# Side-chain swaps in a nanobody against a thioesterase superfamily protein

The target is a thioesterase superfamily protein from Flavobacteriaceae.

Target sequence: MGTFKLELKLRIDWGDLDMYRHVNNLSFMRFMQSGRVNLWEATGLHKMYAEKNKGAMLVATHCDFKKALYYPGSAIVKTRIAEVGNKSFKIEHHIFDDQNQLCALGNDVSVFYDFSENKTLPIPEDLREILSRY

Starting nanobody, numbered sequentially along the chain: QWQLVESGGGLVQAGGSLRLSCTASGFTTSAFVIGWYRQTAGNEREWVAFITPDDFKIYADSVKGRFTISRDNAKNTVYLQMNSLKPEDTAVYYCAALRRGASDESWGQGTPVTVSS

This is the structural model for those sequences.
């Protein structure tokens, strides 16, 4: 188990709740998206996409719900790189409540992609070294 | 408009095989990432396999070694060959074309697969 270098504290709002006042499944997916974007910013993938039209394409995401989140409170999203392949990498999210209890486990599969030529690319060594730090 | 039609589902005994087909109209499958997902009652769809335009293939751990994704460009069709089927593989199977990734998909209507023990 590696450490998590990236963390976000996200406020839970009334719009995040279902009719039983639990955070709904869509809000957990939004929390994972925030964690993913935070990772793109930290690693420079967002800039690579903006400047070169190359970057991460999310091809799969899954969330395993462990414990309900409630209002008022926060979702604490921790994000890390779980695995780096030749053209793909896996991302892991752990989502906690304010009392540091695990509420959800998220997993993403992304590929390094050329959006101009519509093809996968090998992860460059400089990017691979950056990803290895998270 | 973009249409995807799944076929090939059915009832099969554990250990058996099925081949699912996903035929596209309105676009070419070789221009997009095409994926297979499955869904059991009361659960969210889970991804199974993807094929990229350049034939890079990705499988979920639960199906790796048993399932194979492939594409026939002449028929504009993507296949999922499912071998060594288990009761846990029982689900409705959907194909999808990803325009800009997992948040911008076009979906078929699904084909049910039942694996009896």
């Amino acid at each position: 188990m590696g450490t998590f270098k990236l963390e976000l504290k996200l406020r839970i709002d009334w719009g995040d709740l279902d009719m039983y006042r639990h955070v709904n499944n869509l809000s957990f997916m939004r929390f994972m998206q925030s964690g993913r974007v935070n990772l793109w910013e930290a690693t420079g993938l967002h800039k690579m996409y903006a400047e070169k039209n190359k970057g991460a394409m999310l091809v799969a995401t899954h969330c395993d719900f462990k414990k309900a989140l409630y209002y008022p409170g926060s979702a604490i999203v921790k994000t890390r790189i779980a695995e780096v392949g030749n053209k793909s990498f896996k991302i892991e999210h752990h989502i906690f409540d304010d009392q540091n209890q695990l509420c959800a486990l998220g997993n993403d599969v992304s590929v390094f992609y050329d959006f101009s030529e519509n093809k996968t690319l090998p992860i460059p060594e400089d990017l691979r070294e950056i990803l290895s730090r998270y | 408009q973009w249409q995807l039609v799944e076929s090939g589902g059915g009832l099969v005994q554990a250990g058996g095989s099925l081949r699912l087909s996903c035929t596209a109209s309105g676009f070419t499958t070789s221009a997009f990432v095409i994926g297979w997902y499955r869904q059991t009652a009361g659960n969210e769809r889970e991804w199974v396999a993807f094929i990229t335009p350049d034939d890079f293939k990705i499988y979920a751990d639960s199906v790796k070694g048993r399932f194979t994704i492939s594409r026939d460009n002449a028929k504009n069709t993507v296949y999922l060959q499912m071998n060594s089927l288990k009761p846990e593989d029982t689900a409705v199977y959907y194909c999808a074309a990803l325009r800009r990734g997992a948040s911008d998909e076009s979906w078929g209507q699904g084909t049910p697969v039942t694996v009896s023990s």

Every structure here is predicted, and every verdict on binding is computed from those structures rather than measured.

## P53Y

Each mutant is compared with the reference, the best design so far, initially the starting nanobody. In its CDR2 loop, P53 rests against target N118. What does P53Y do to the predicted affinity?

It lowers it. The mutant has no reliable pose, perhaps because tyrosine is too bulky or the loop needs proline's rigidity.

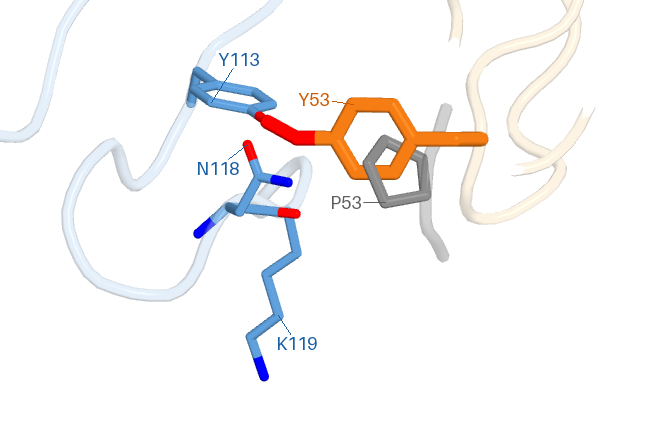
P53Y beside target Y113, N118 and K119, with the old side chain gray, the new one orange and target residues blue. These views use one predicted model apiece and draw its polar contacts as dashes; the text counts only contacts that most of the models share.

## D54T

Binder D54 forms a salt bridge with target K87, touches K119 and T120, and hydrogen-bonds to T120's backbone and side chain. Is the D54T mutant expected to bind worse?

Yes, worse. Its placement on the target is uncertain. Threonine's neutral hydroxyl is probably a poor substitute for the carboxylate.

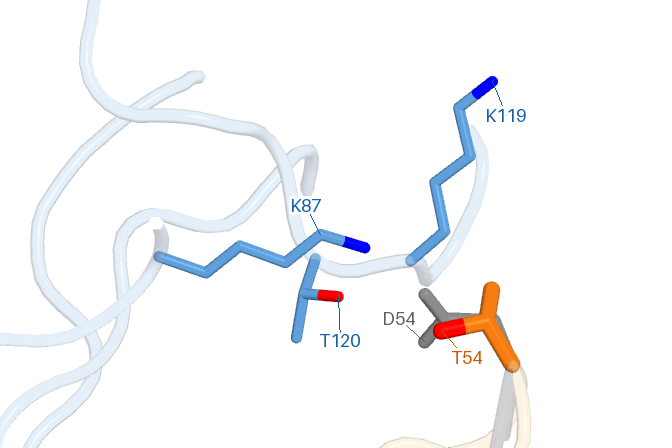
D54T laid onto the earlier pose, near target K87, K119 and T120.

## F50M

The binder's F50, in CDR2, covers V59 and A60 on a target strand. Is predicted binding lower or higher after F50M?

Lower. No dependable arrangement emerges. Methionine is also hydrophobic, so the flat, rigid shape of the ring may matter.

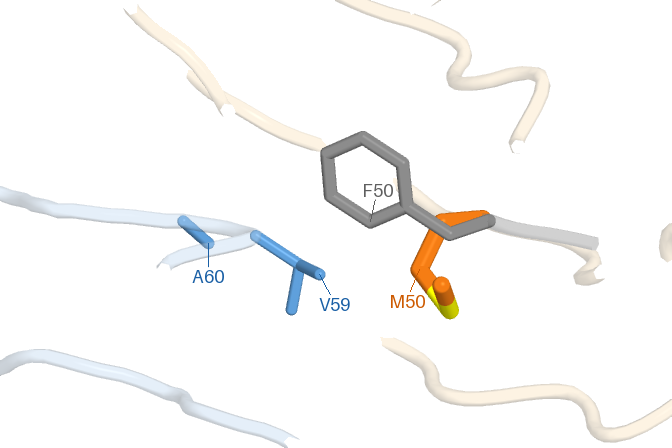
F50M beside target V59 and A60.

## T52N

Binder T52, also in CDR2, leans on target T120. Should T52N be considered a predicted gain-of-binding swap?

No, it is predicted to lose binding. The new contacts cannot be assigned, but asparagine may be too polar for a site near hydrophobic target side chains.

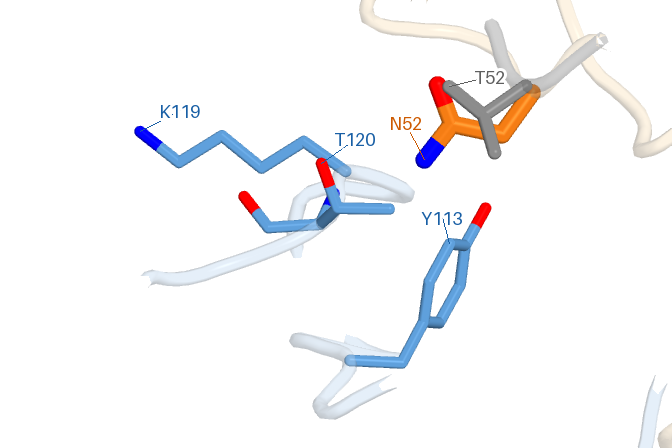
T52N overlaid on the earlier pose, with target Y113, K119 and T120.

## D54E

This swap lengthens the binder's acidic side chain that meets target K87, K119 and T120. Would the modelled nanobody bind better or worse after D54E?

Worse, apparently, and its pose is unresolved. Since the charge is preserved, the extra methylene probably puts the carboxylate out of register with its partners.

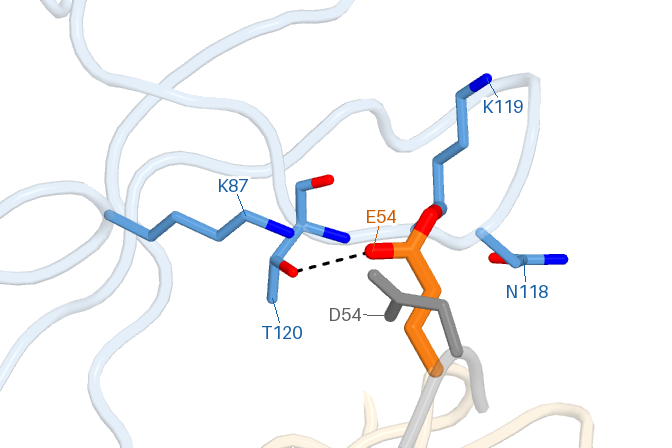
D54E among target K87, N118, K119 and T120.

## T52L

The reference is still the starting nanobody, whose T52 touches target T120. Does T52L give better predicted affinity than the reference has?

Yes, better, and this mutant becomes the reference. L52 nestles against target M57, V111 and Y113. Elsewhere, binder E44 gains contact with target F65, while binder A31 loses its backbone hydrogen bond to target N118. Leucine likely fills a hydrophobic patch that threonine and asparagine cover poorly.

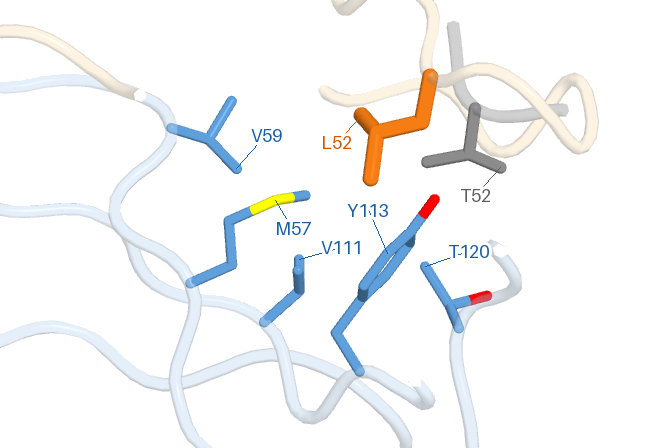
T52L with target M57, V59, V111, Y113 and T120.

## L52R

Binder L52 now lies against target M57, V111 and Y113. What does L52R do to the computed affinity?

It lowers it sharply, leaving no trustworthy pose. Burying a long, charged side chain in this largely nonpolar patch is probably costly, so leucine stays.

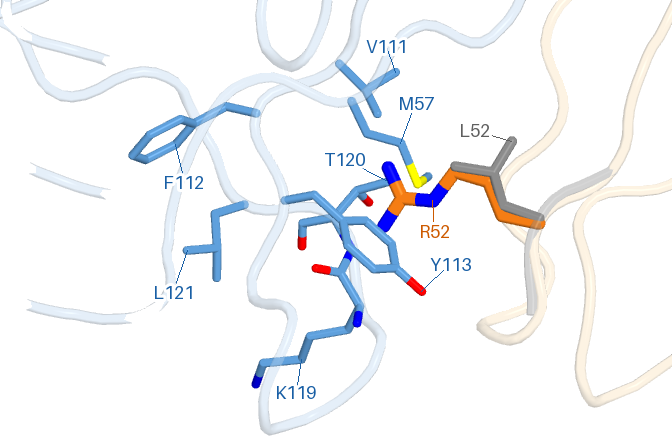
L52R laid onto the earlier pose, near target M57, V111, Y113 and T120.

## D54T with L52

In the current reference, D54 touches target K119 and hydrogen-bonds to T120, though it lacks the salt bridge to K87. Is the D54T mutant predicted to bind worse here?

Yes, far worse. The nanobody cannot be placed with confidence. With no salt bridge to lose, the result suggests that aspartate matters for its hydrogen bonds.

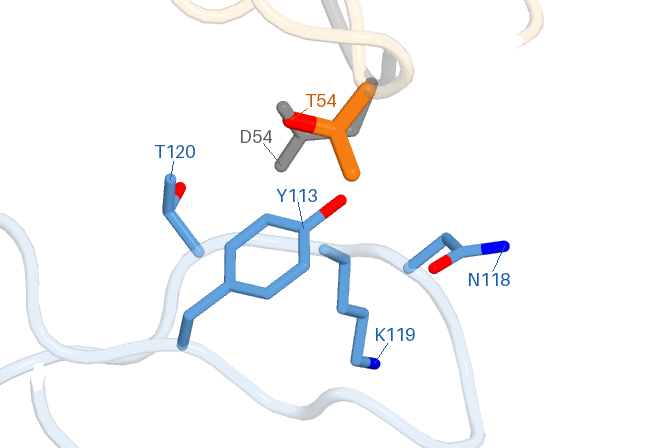
D54T superimposed on the earlier pose, with target Y113, N118, K119 and T120.

## F50Y

This swap adds a hydroxyl to the binder ring that covers target V59 and A60. Is modelled binding lower or higher after F50Y?

Much lower, with no convincing pose. The hydroxyl may crowd the site or be buried without a partner. Together with F50M, this points to a close fit around phenylalanine.

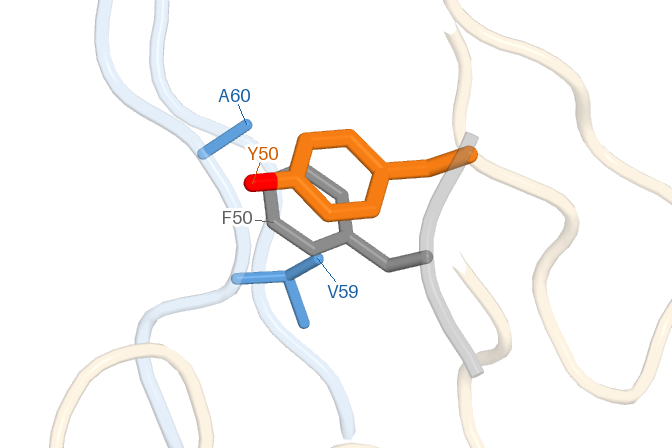
F50Y next to target V59 and A60.

## F56A

In CDR2, binder F56 sits against target K87, V111 and T120. Should F56A count as a gain-of-binding swap in the predictions?

No, it loses a great deal of predicted binding. Its contacts are uncertain, but trimming the ring to a methyl group presumably leaves a gap in the interface.

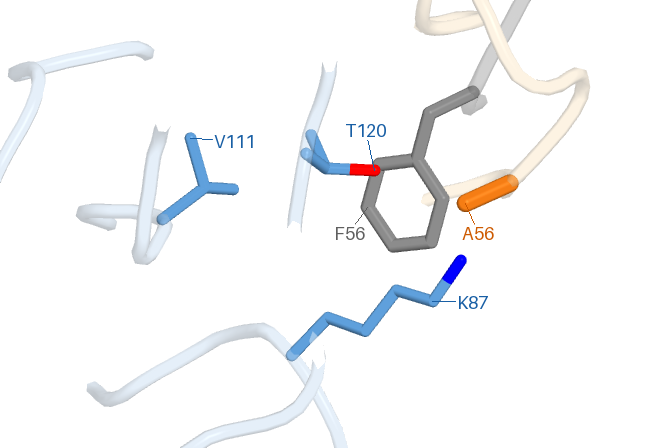
F56A with target K87, V111 and T120.

## R100P

Binder R100, in CDR3, makes no consistent contact with the target. Would the nanobody be expected to bind better or worse after R100P?

Better, so P100 joins L52 in the reference. Proline presses against target Y113, although binder A102 stops packing against target L58. Proline rings often sit well on aromatic faces, and this one may also stiffen the loop.

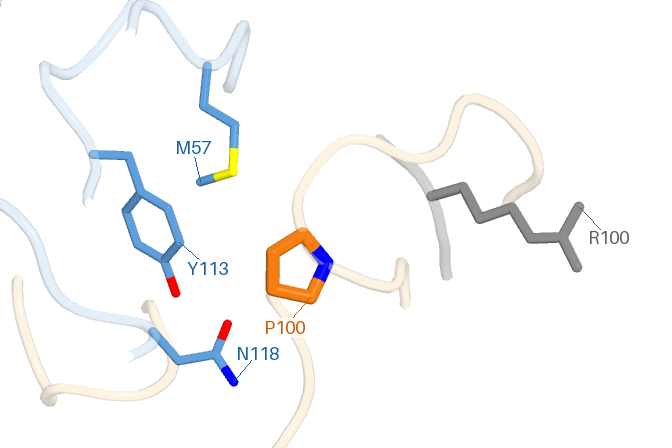
R100P near target M57, Y113 and N118, with the old binder laid onto the new pose.

## L98R

Binder L98, also in CDR3, touches target V59 in the starting design but has no stable partner in the reference. Does L98R give better computed affinity than the reference has?

Yes, far better, and the swap is carried forward. R98 hydrogen-bonds to the backbone of target L58 and V59. Binder F56 also gains contact with target S88, while binder L52 loses target Y113. Arginine's long reach and hydrogen-bond donors probably let it engage exposed strand carbonyls, which leucine's side chain cannot do.

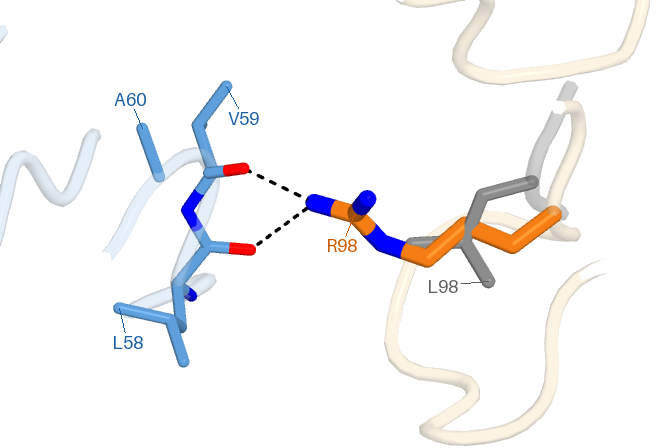
L98R alongside target L58, V59 and A60.

## D54E with L52, R98 and P100

Binder D54 still touches target K119 and T120 and hydrogen-bonds to the latter. What does D54E do to predicted affinity in this setting?

It lowers it. E54 keeps the contact with target K119 but loses both packing and hydrogen bonding at T120. This supports the inference that side-chain length matters even when the charge is unchanged.

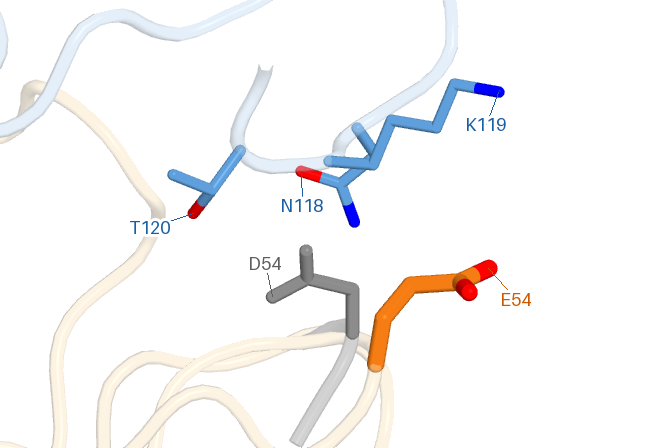
D54E beside target N118, K119 and T120.

## D54G

This swap removes the binder side chain that meets target K119 and T120. Is the D54G mutant going to bind worse, according to the prediction?

Yes, worse. G54 makes no lasting target contact, and a contact gained between binder P53 and target N118 does not compensate. The missing hydrogen bonds are the likely cause, possibly along with a looser loop.

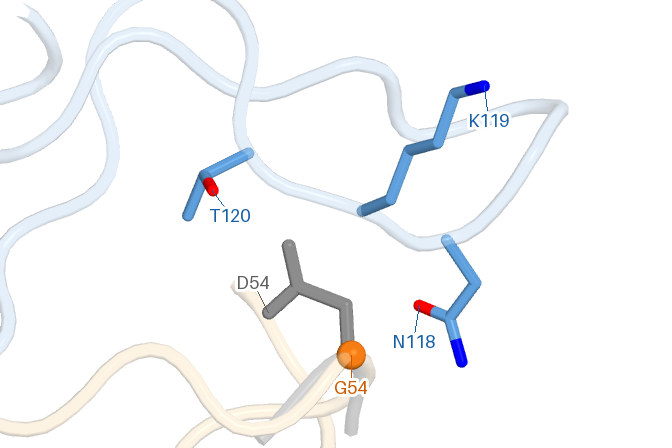
D54G near target N118, K119 and T120.

## R98Y

Binder R98 hydrogen-bonds to the main chain of target L58 and V59. Is computed binding lower or higher after R98Y?

Lower, so arginine stays. Y98 bonds to the same stretch of backbone and also packs against V59. Binder V33 gains contact with target M57, binder Y37 bonds to target T61's backbone, and binder R45's backbone bonds to target H62. Meanwhile, binder E44 loses a hydrogen bond to target N25, and binder F56 loses target S88. These exchanges do not clearly explain the drop, and they show that added contacts need not improve a design.

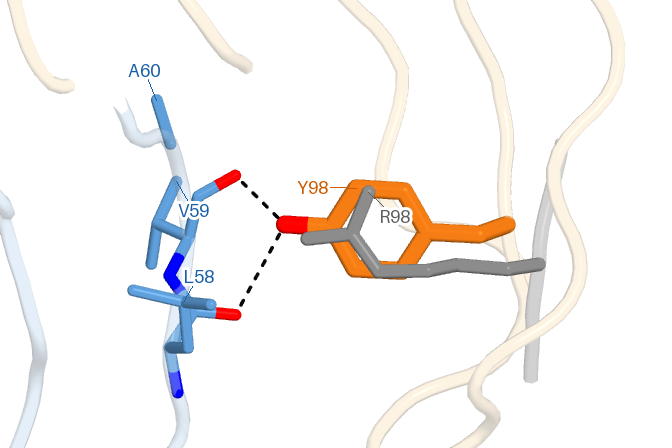
R98Y alongside target L58, V59 and A60.

## T52L, L98R and R100P together

The best design in the series carries these three swaps. It is predicted to bind far better than the start, and its interface is modelled with confidence.

Final sequence: QWQLVESGGGLVQAGGSLRLSCTASGFTTSAFVIGWYRQTAGNEREWVAFILPDDFKIYADSVKGRFTISRDNAKNTVYLQMNSLKPEDTAVYYCAARRPGASDESWGQGTPVTVSS

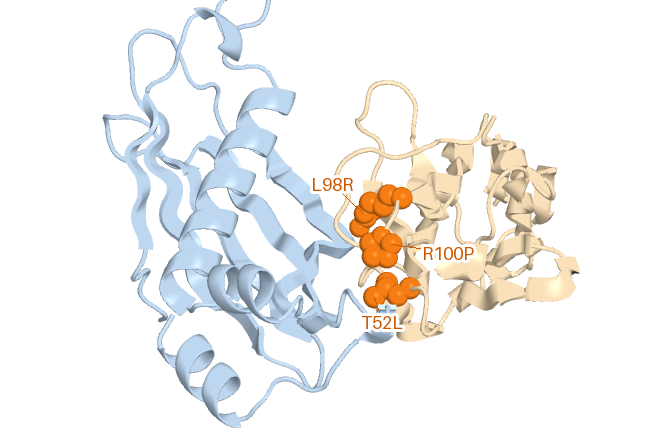
The whole final complex, with the target pale blue, the binder pale orange and the side chains changed by T52L, L98R and R100P as orange spheres.

## What this target wants from a binder

The predictions favor hydrophobic cover over the target's strands. Binder F50 lies on target V59 and A60, binder L52 on target M57, V59 and V111, and binder F56 on target K87, S88, V111 and T120. The binder's W47 and I58 extend this cover to target V109, though no swap tests them.

They also favor well-placed polar groups: a short aspartate at binder position 54 for target T120, and arginine at binder position 98 for the backbone of target L58 and V59. Proline is preferred at binder position 100, against target Y113, and over tyrosine at binder position 53.

In the binder, the predictions argue against polar or charged side chains at 52, a flexible chain or added hydroxyl at 50, and loss of the ring at 56. They likewise disfavor leucine or tyrosine at 98, and threonine, glycine or even the similarly charged glutamate at 54.